The target is a bacterial phenylalanine--tRNA ligase, the enzyme that attaches phenylalanine to its tRNA; the sequence here may cover just one domain.

Target sequence: MTDTPRGHVHPISSLIREANRIFFDMGFTLAEGPLIESEWYNFDSLNVPKDHPARDMQDTFFIQGEEGFVLRTHTSPVQIRYMEREIKKGNPPPYRVIVPGRAFRNEATDMTHEAEFWQLEGLAIGEGYSLANLKGTLENFYSHIFKGAKVEVRFRPSFFPFVEPGVEVDARLVGESVPEKLRDKWIEMMGAGMVHPSVLENAGVDSAKYQGFAFGMGLDRLAMLKWGIDDVRLMHSGDLRFVNQF

The binder is a 69-residue minibinder, starting from: MYYIYGKGIPEYILRIIIENSLKYMEDVEEMVRFILKAFSLTPDELKELLKGFDSEKAREAIEYLRRIR

Here is the predicted structure of the unmutated complex.
């Protein structure tokens, strides 16, 4: 049971606990990591080259005095660290991990809570994983988040450096637990795709043997969808678009 | 209150970062030097922030800060 501390906003911690239970039942483990990250973990290892727009100096908080460190702009670095650690231990795939956590982007002139946001990212690596497995995983997740709703997921092609192919994920949700204005409509939910072979190799995973999928959703947006919470700062700032890109 | 600068980061965000660093940076002296430099803190400012944490590593960091001022 989670208290609602500030009017209409439901605590992200409650949503994380629920998501963790749902993913645990699907064999996923929780992982966490540092908020101060090297450019290697935050960008290079995720196939984000130096000239990529995601490395725009205006969007990233660079750490003073020590070149090559940032406040992480997404939670994906934890996935790289997880795979590296497992490989070093002699534990090959399968891996199934979710990474709920904070990330930071310099979008406003004032450093407020709008500079930090919450994501839930996930990773599944093994033999024979496909977009069909991603689809089934997400349909199961949404059916439980929306208390037994009938769920259909569809993919639209998209581009993200760390997946190939990359997709945008839409869901159509039917059931009494679904807020009425969202029922039976295609709603843009998150970004996802099959993990790029370069990302696997950078983490020490043999891309000739193993494949997998990754996905990333904004938890602030998911809370808004689930409980109808109106937070105009998130809708006006574009933070949900950034979080959906990973 | 005073906002601690490395790009105008609010104090509550800085406390979140310090808590995370206490968990993930193993070498206490290296952690302290990094945080002081990264966020342009004085030893006294960081010492005061660290008093809010109840961990062995936080106590070690405070002791180190007393030695370097």
């Amino acid at each position: 049971m989670t208290d609602t501390p500030r009017g209409h906003v439901h605590p992200i911690s409650s949503l994380i606990r629920e998501a963790n239970r749902i993913f645990f039942d699907m064999g996923f483990t929780l992982a966490e990591g540092p908020l101060i990250e090297s450019e290697w973990y935050n960008f290079d290892s995720l196939n984000v080259p130096k000239d990529h727009p995601a490395r725009d100096m205006q969007d990233t908080f660079f750490i003073q005095g020590e070149e090559g460190f940032v406040l992480r702009t997404h939670t994906s670095p934890v996935q790289i660290r997880y795979m590296e650690r497992e490989i070093k231990k002699g534990n090959p795939p399968p891996y199934r991990v979710i990474v709920p956590g904070r990330a930071f982007r310099n979008e406003a002139t004032d450093m407020t809570h709008e500079a930090e946001f919450w994501q839930l990212e996930g990773l599944a690596i093994g033999e024979g994983y496909s977009l069909a497995n991603l689809k089934g995983t997400l349909e199961n997740f949404y059916s439980h988040i929306f208390k037994g709703a009938k769920v259909e997921v569809r993919f639209r092609p998209s581009f993200f450096p760390f997946v190939e192919p990359g997709v945008e994920v839409d869901a159509r949700l039917v059931g009494e637990s679904v807020p009425e204005k969202l029922r039976d409509k295609w709603i843009e939910m998150m970004g996802a795709g099959m993990v790029h072979p370069s990302v696997l190799e950078n983490a020490g995973v043999d891309s000739a043997k193993y494949q997998g999928f990754a996905f990333g959703m904004g938890l602030d947006r998911l809370a808004m969808l689930k409980w109808g919470i109106d937070d105009v700062r998130l809708m006006h700032s574009g933070d949900l678009r950034f979080v959906n890109q990973f | 209150m005073y906002y601690i600068y490395g790009k105008g980061i609010p104090e509550y965000i800085l406390r979140i970062i310090i808590e995370n660093s206490l968990k993930y940076m193993e070498d206490v002296e290296e952690m302290v030097r990094f945080i002081l430099k990264a966020f342009s803190l004085t030893p006294d400012e960081l010492k005061e922030l660290l008093k809010g944490f109840d961990s062995e590593k936080a106590r070690e960091a405070i002791e180190y800060l007393r030695r370097i001022r």

The site is mostly strands and loops. The target's strands supply hydrophobic Ile36, Phe69, Leu71 and Phe104, along with charged Arg102 and Glu116. Its loops around Glu32 to Leu35 and Thr60 to Glu67 offer backbone groups and a mix of acidic and nonpolar side chains.

All structures are computed rather than measured, as is every verdict on whether a change strengthens, weakens or preserves binding. Each mutant is made from and compared with the incumbent, the best design so far.

## Mutant 1: Ala38Gln

Ala38Gln ranks worse, and the starting design remains the incumbent. Ala38, in the binder's second helix, only grazes target Ile63 and Gln64. The glutamine version cannot be placed on the target reliably, so its contacts are unknown. A longer polar side chain may be hard to accommodate here.

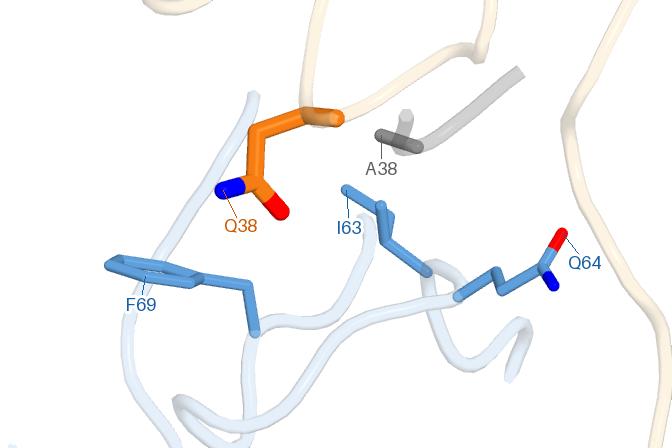
Ala38Gln, with the old side chain in gray, the new one in orange, and target Ile63, Gln64 and Phe69 in blue. Only one of the repeated predictions is pictured each time, with dashes for its possible hydrogen bonds; the text follows the consensus of the predictions, so the two can differ.

## Mutant 2: Ile16Asp + Lys37Arg

With Ile16Asp + Lys37Arg, the modelled interaction gets far stronger, and both changes carry forward. In the binder's first helix, Ile16 rests against target Arg102; aspartate keeps that contact and forms salt bridges with target Arg6 and Arg102. In the second helix, Arg37 retains the lysine's salt bridge to target Glu66 but gives up its contacts with Gly65. Binder Tyr12 also loses its hydrogen bond to the backbone of target His113. Placing an acid beside arginines is the likeliest source of the gain, though neither change is tested alone.

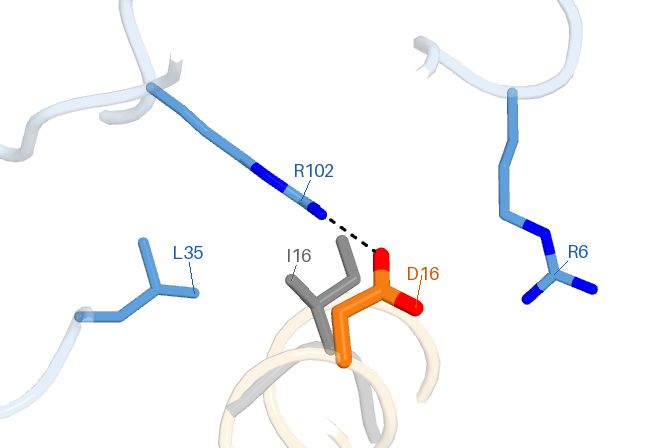
Ile16Asp with target Arg6, Leu35 and Arg102.

## Mutant 3: Asn20Gln

Asn20Gln ranks far worse and is dropped. From the binder's first helix, Asn20 hydrogen-bonds to the backbone of target Gly33 and Leu35 while lying against Pro34 and Leu35. The mutant yields no trustworthy pose. Glutamine carries the same amide one methylene farther out, which suggests that these backbone bonds depend on asparagine's exact reach.

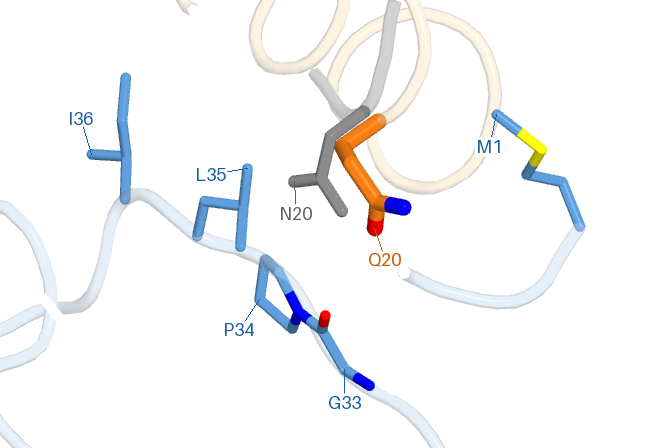
Asn20Gln with target Gly33, Pro34, Leu35 and Ile36.

## Mutant 4: Glu19Lys

Glu19Lys leaves the ranking about the same, so the incumbent stays. Glu19, in the binder's first helix, has no lasting target contact, and lysine merely brushes target Thr2 and Asp3. The tolerated charge reversal fits a peripheral position. Binder Asp16 loses its salt bridge to target Arg6, hinting that this bridge matters little.

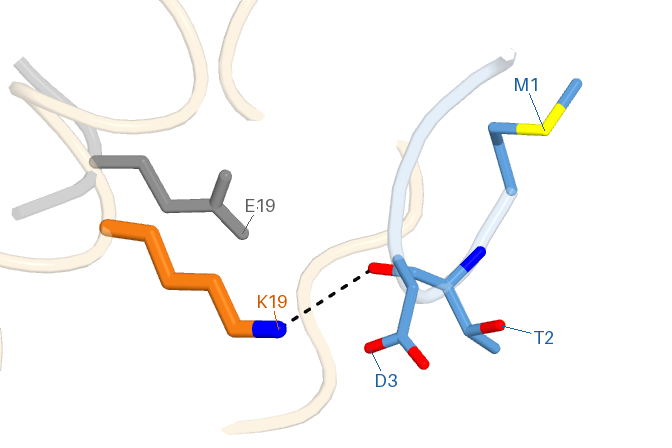
Glu19Lys with target Met1, Thr2 and Asp3.

## Mutant 5: Ile17Ala

The modelled interaction gets far weaker with Ile17Ala, which is not kept. Ile17 reaches from the binder's first helix to target Ile36 and Leu71. Alanine touches only Ile36, and the binder shifts on the target. The larger side chain probably fills hydrophobic space that helps seat the helix, something a methyl group cannot do.

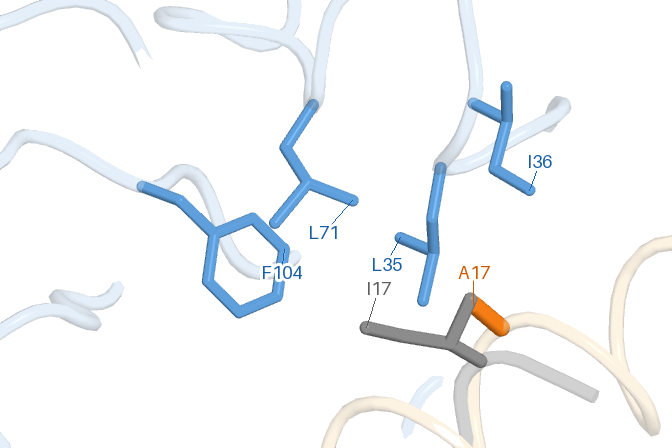
Ile17Ala with target Leu35, Ile36, Leu71 and Phe104.

## Mutant 6: Ile13Leu

Ile13Leu ranks about level with the incumbent and is not adopted. Either side chain at this first-helix position lies against target Phe104, so that contact seems indifferent to where the chain branches. The bridge between binder Asp16 and target Arg6 again disappears without evident cost.

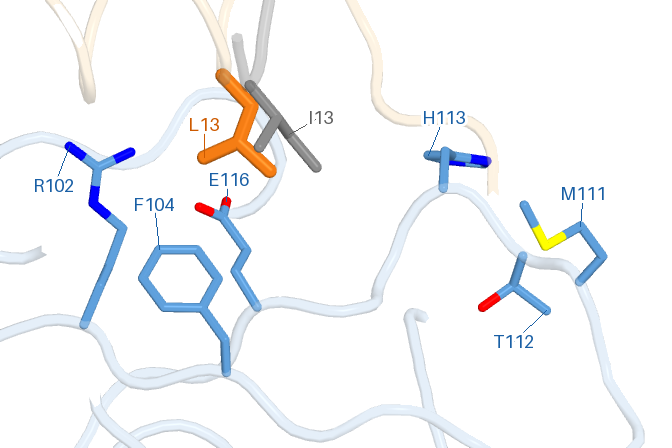
Ile13Leu with target residues including Arg102, Phe104 and Glu116.

## Mutant 7: Tyr5Gln

Tyr5Gln ranks better and becomes the incumbent. Tyr5, in a binder loop, leans on target Phe62, Ile63 and Gln64. Glutamine instead sits against Phe61 and Phe62 and hydrogen-bonds to the Phe62 backbone. Elsewhere, binder Phe34 gains contact with target Ile63, while binder Phe39 draws back from target Ile36. An amide that pairs with the backbone plausibly suits this target loop better than a bulky ring.

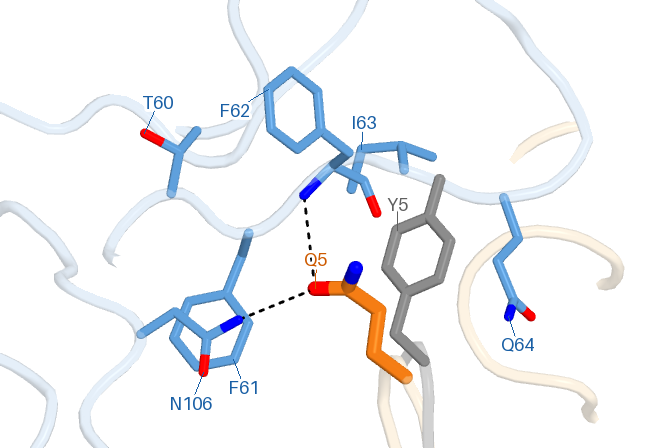
Tyr5Gln with target residues including Phe61, Phe62, Ile63 and Gln64.

## Mutant 8: Ile9Glu

Ile9Glu makes the modelled interaction far weaker, and isoleucine stays. Ile9, on the binder's second strand, touches target Met111 in the starting design but has no persistent target contact in the incumbent. Glutamate has none either, yet the binder adopts a different pose. Direct contacts do not explain the loss; a charge here may disturb the binder's own hydrophobic packing.

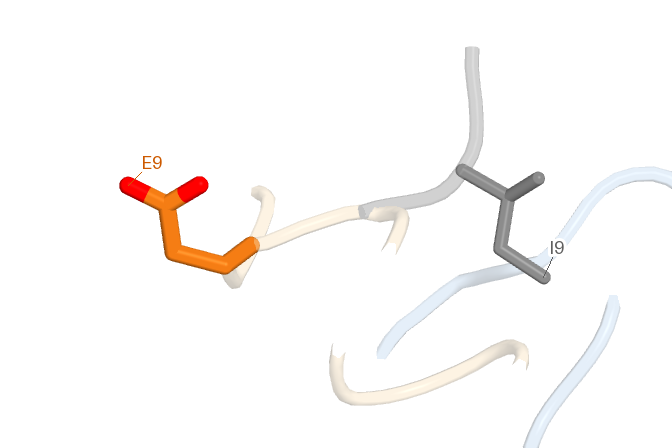
Ile9Glu, with the old binder laid onto the new pose and no target residue near enough to draw.

## Mutant 9: Ile4Ser

Ile4Ser ranks worse and is set aside. Ile4, on the binder's first strand, nestles against target Phe61 and Leu71, whereas serine holds no contact. Binder Lys7 also loses its hydrogen bond and packing with target Asn106, and binder Ile17 parts from target Phe104. A small polar residue apparently leaves this hydrophobic patch uncovered and loosens other contacts too.

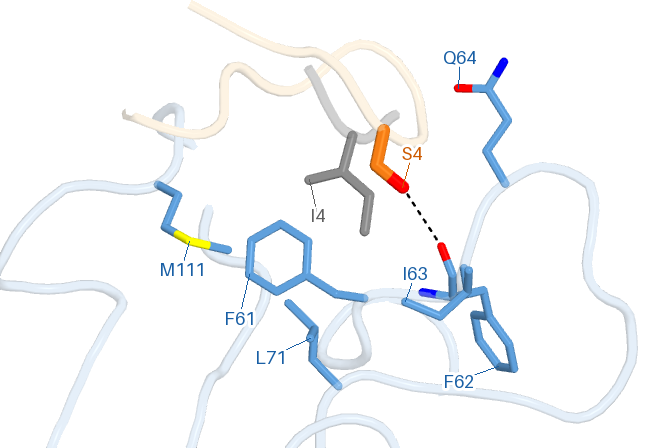
Ile4Ser with target residues including Phe61, Ile63 and Leu71.

## Mutant 10: Tyr24Ser

Tyr24Ser ranks far worse, so the incumbent stands. Tyr24, at the end of the binder's first helix, covers target Gly33 and Pro34 and hydrogen-bonds to the Gly33 backbone. Serine keeps only the Pro34 contact. Binder Phe34 leaves target Ile63, and binder Phe39 returns to target Ile36. Losing either the ring or its hydrogen bond could explain the drop; this mutant does not separate them.

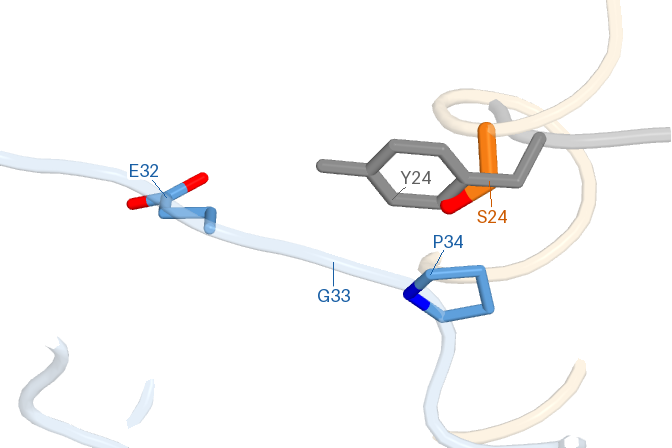
Tyr24Ser with target Glu32, Gly33 and Pro34.

## Mutant 11: Arg37Asn + Phe39Lys

Under Arg37Asn + Phe39Lys, the modelled interaction gets far weaker, and neither change is kept. Both lie in the binder's second helix. Arg37 forms a salt bridge with target Glu66 and, in this incumbent, a hydrogen bond to the Gly65 backbone. Asparagine instead hydrogen-bonds to Glu66 and the Gln64 backbone. Phe39 skims target Ile36, while lysine finds no regular partner.

Binder Ile4 loses target Leu71, and new links from binder Tyr24 to target Glu32 and binder Arg33 to target Glu66 do not compensate. The cost could come from removing the charge at 37, from losing a phenylalanine that may support the binder's fold, or from both.

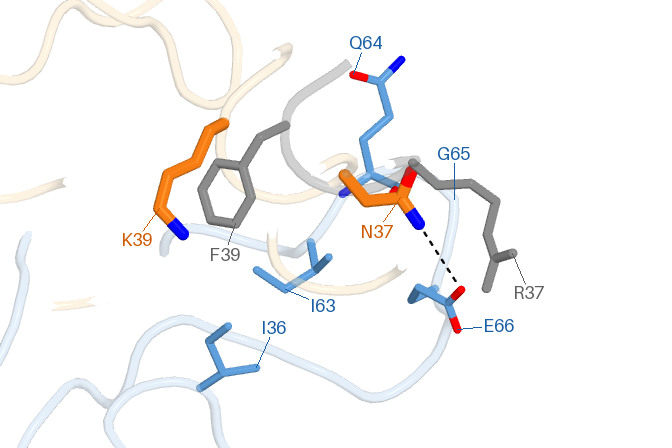
Arg37Asn + Phe39Lys with target Ile36, Ile63, Gln64, Gly65 and Glu66.

## Mutant 12: Glu30Lys

Glu30Lys strengthens the modelled interaction and carries forward. In this comparison, neither residue at this second-helix position holds a contact with the target. Binder Ala38 settles onto target Ile63, while binder Lys7, Ile17 and Phe34 lose packing with target Asn106, Leu71 and Ile36, respectively. These contacts do not account for the gain. One possibility is longer-range electrostatics, since this helix faces the target loop bearing Glu66 and Glu67.

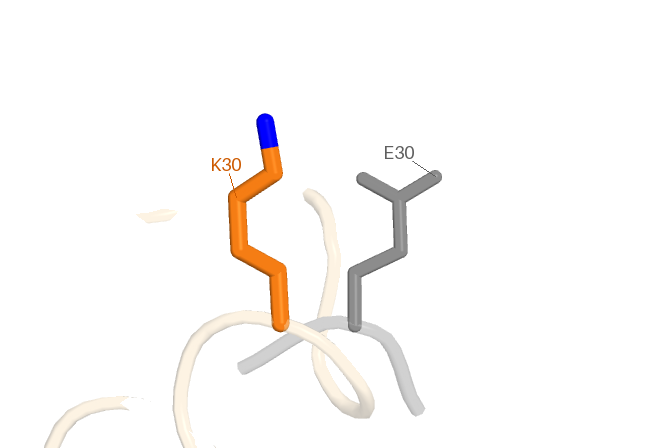
Glu30Lys, with no target residue close enough to be shown.

## Mutant 13: Phe34Val

Phe34Val ranks better and takes over as incumbent. Phe34, in the binder's second helix, contacts target Ile63, Glu66 and Phe69. Valine keeps Ile63 and Phe69, adds Ile36, and meets Glu67 in place of Glu66. A compact, branched side chain may fit between these hydrophobic residues more easily than a rigid aromatic ring.

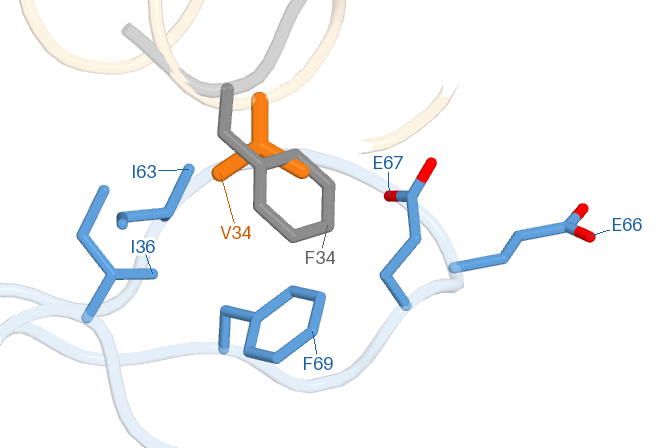
Phe34Val with target Ile36, Ile63, Glu66, Glu67 and Phe69.

## Mutant 14: Ala38Ser

The modelled interaction is essentially unchanged by Ala38Ser, so alanine stays. Serine preserves the contact with target Ile63 and adds a hydrogen bond to the Gln64 backbone. Binder Lys30 and Arg33 pick up target Glu66 and Gly65, respectively. However, binder Val34 loses packing with target Ile36 and Phe69, as does binder Asp16 with target Arg102. The gains and losses appear to cancel.

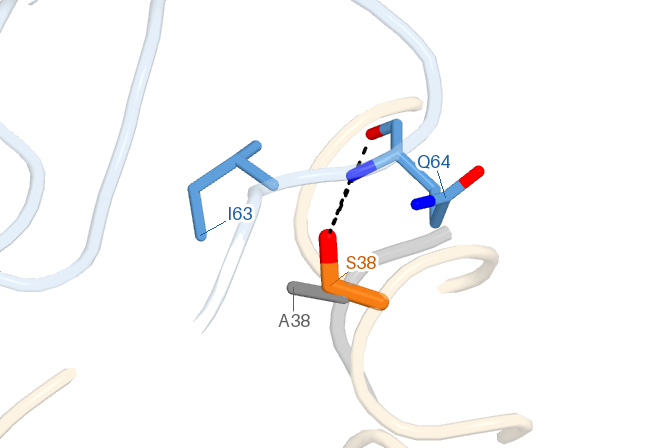
Ala38Ser with target Ile63 and Gln64.

## Mutant 15: Tyr12Arg + Ala38Leu

Tyr12Arg + Ala38Leu ranks worse, and both changes are dropped. Tyr12, in the binder's first helix, lightly touches target Val9 and Arg102. Arginine forms a salt bridge with target Glu116 but brings its positive charge close to Arg102. Leucine at binder position 38 extends alanine's contact with target Ile63 to Ile36 and Leu71. Meanwhile, target Leu71 gains binder Ile17 and loses binder Ile4. Charge repulsion or crowding at 38 could be responsible; crowding would agree with Ala38Gln, but the pair leaves the cause open.

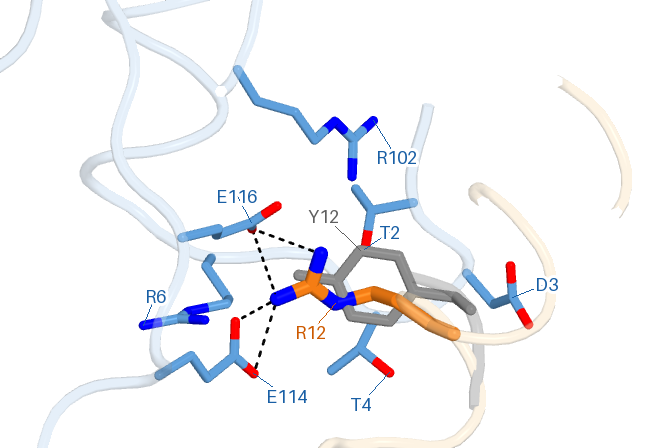
Tyr12Arg with target residues including Arg6, Arg102, Glu114 and Glu116.

## Mutant 16: Tyr24Phe

Tyr24Phe ranks about the same, and tyrosine is retained. In this incumbent, binder Tyr24 lies over target Gly33 and Pro34 without its earlier hydrogen bond. Phenylalanine covers the same residues and also touches Glu32. Read alongside Tyr24Ser, this suggests that the ring matters and the hydroxyl is dispensable, consistent with the way aromatic faces often stack on proline.

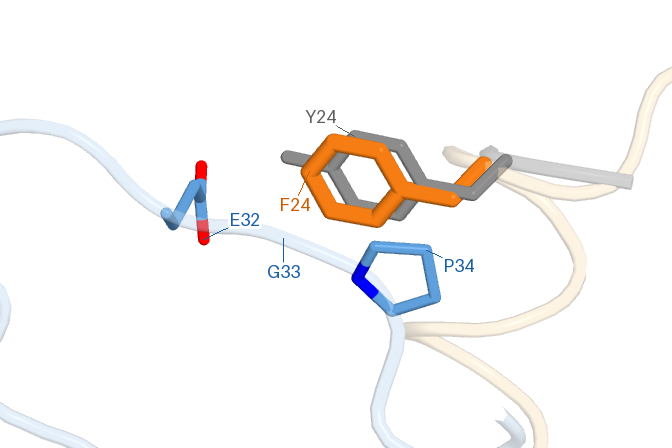
Tyr24Phe with target Glu32, Gly33 and Pro34.

## Mutant 17: Val34Ile + Lys47Glu

With Val34Ile + Lys47Glu, the modelled interaction holds roughly steady, and the incumbent is unchanged. Like valine, isoleucine contacts target Ile36, Ile63, Glu67 and Phe69. Position 47, in the binder's third helix, has no stable target contact with either charge, and binder Tyr12 gains a contact with target Arg6. Both changes are probably tolerated, although opposing effects cannot be excluded.

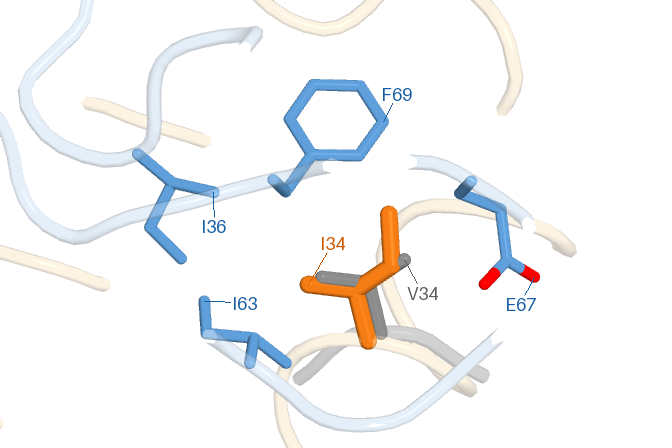
Val34Ile with target Ile36, Ile63, Glu67 and Phe69.

## The resulting design

The best design overall is mutant 13, which ranks far better than the start and has a confidently predicted interface. It carries Tyr5Gln + Ile16Asp + Glu30Lys + Phe34Val + Lys37Arg.

Final sequence: MYYIQGKGIPEYILRDIIENSLKYMEDVEKMVRVILRAFSLTPDELKELLKGFDSEKAREAIEYLRRIR

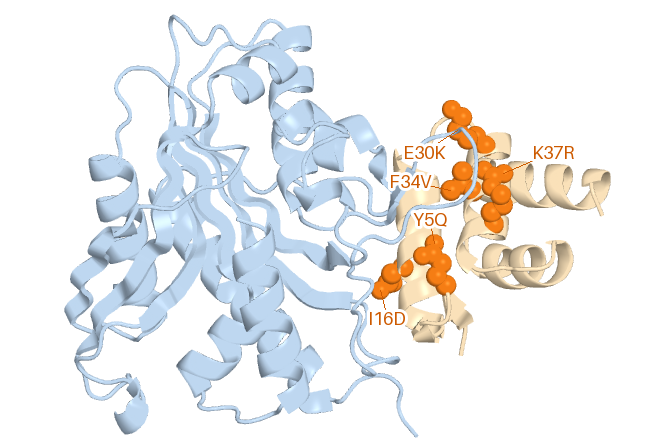
The whole final complex, with the target in pale blue, the binder in pale orange and side chains that differ from the start as orange spheres.

## What this target wants

The predictions favor hydrophobic side chains sized to their surroundings. Binder Ile4 covers target Phe61 and Leu71, and binder Ile17 meets target Leu35, Ile36 and Phe104. Binder position 13 accepts isoleucine or leucine against target Phe104. Position 24 calls for an aromatic ring over target Gly33 and Pro34, whereas position 34 does better with valine, and probably isoleucine, than with phenylalanine.

Among polar residues, they favor amides that reach the target's loop backbone: binder Asn20 to target Gly33 and Leu35, and binder Gln5 to target Phe62. They also appear to favor complementary charge, with binder Asp16 against target Arg102, and binder Lys30 and Arg37 beside target Glu67 in the final model, although Asp16 and Arg37 arrive only as a pair.

The predictions argue against shrinking binder positions 4, 17 or 24 to serine or alanine, lengthening Asn20, making position 9 acidic, or combining Arg37Asn with Phe39Lys. Position 38 seems best kept small, as alanine or serine, and a positive charge near target Arg102 is suspect, though it is never tested alone.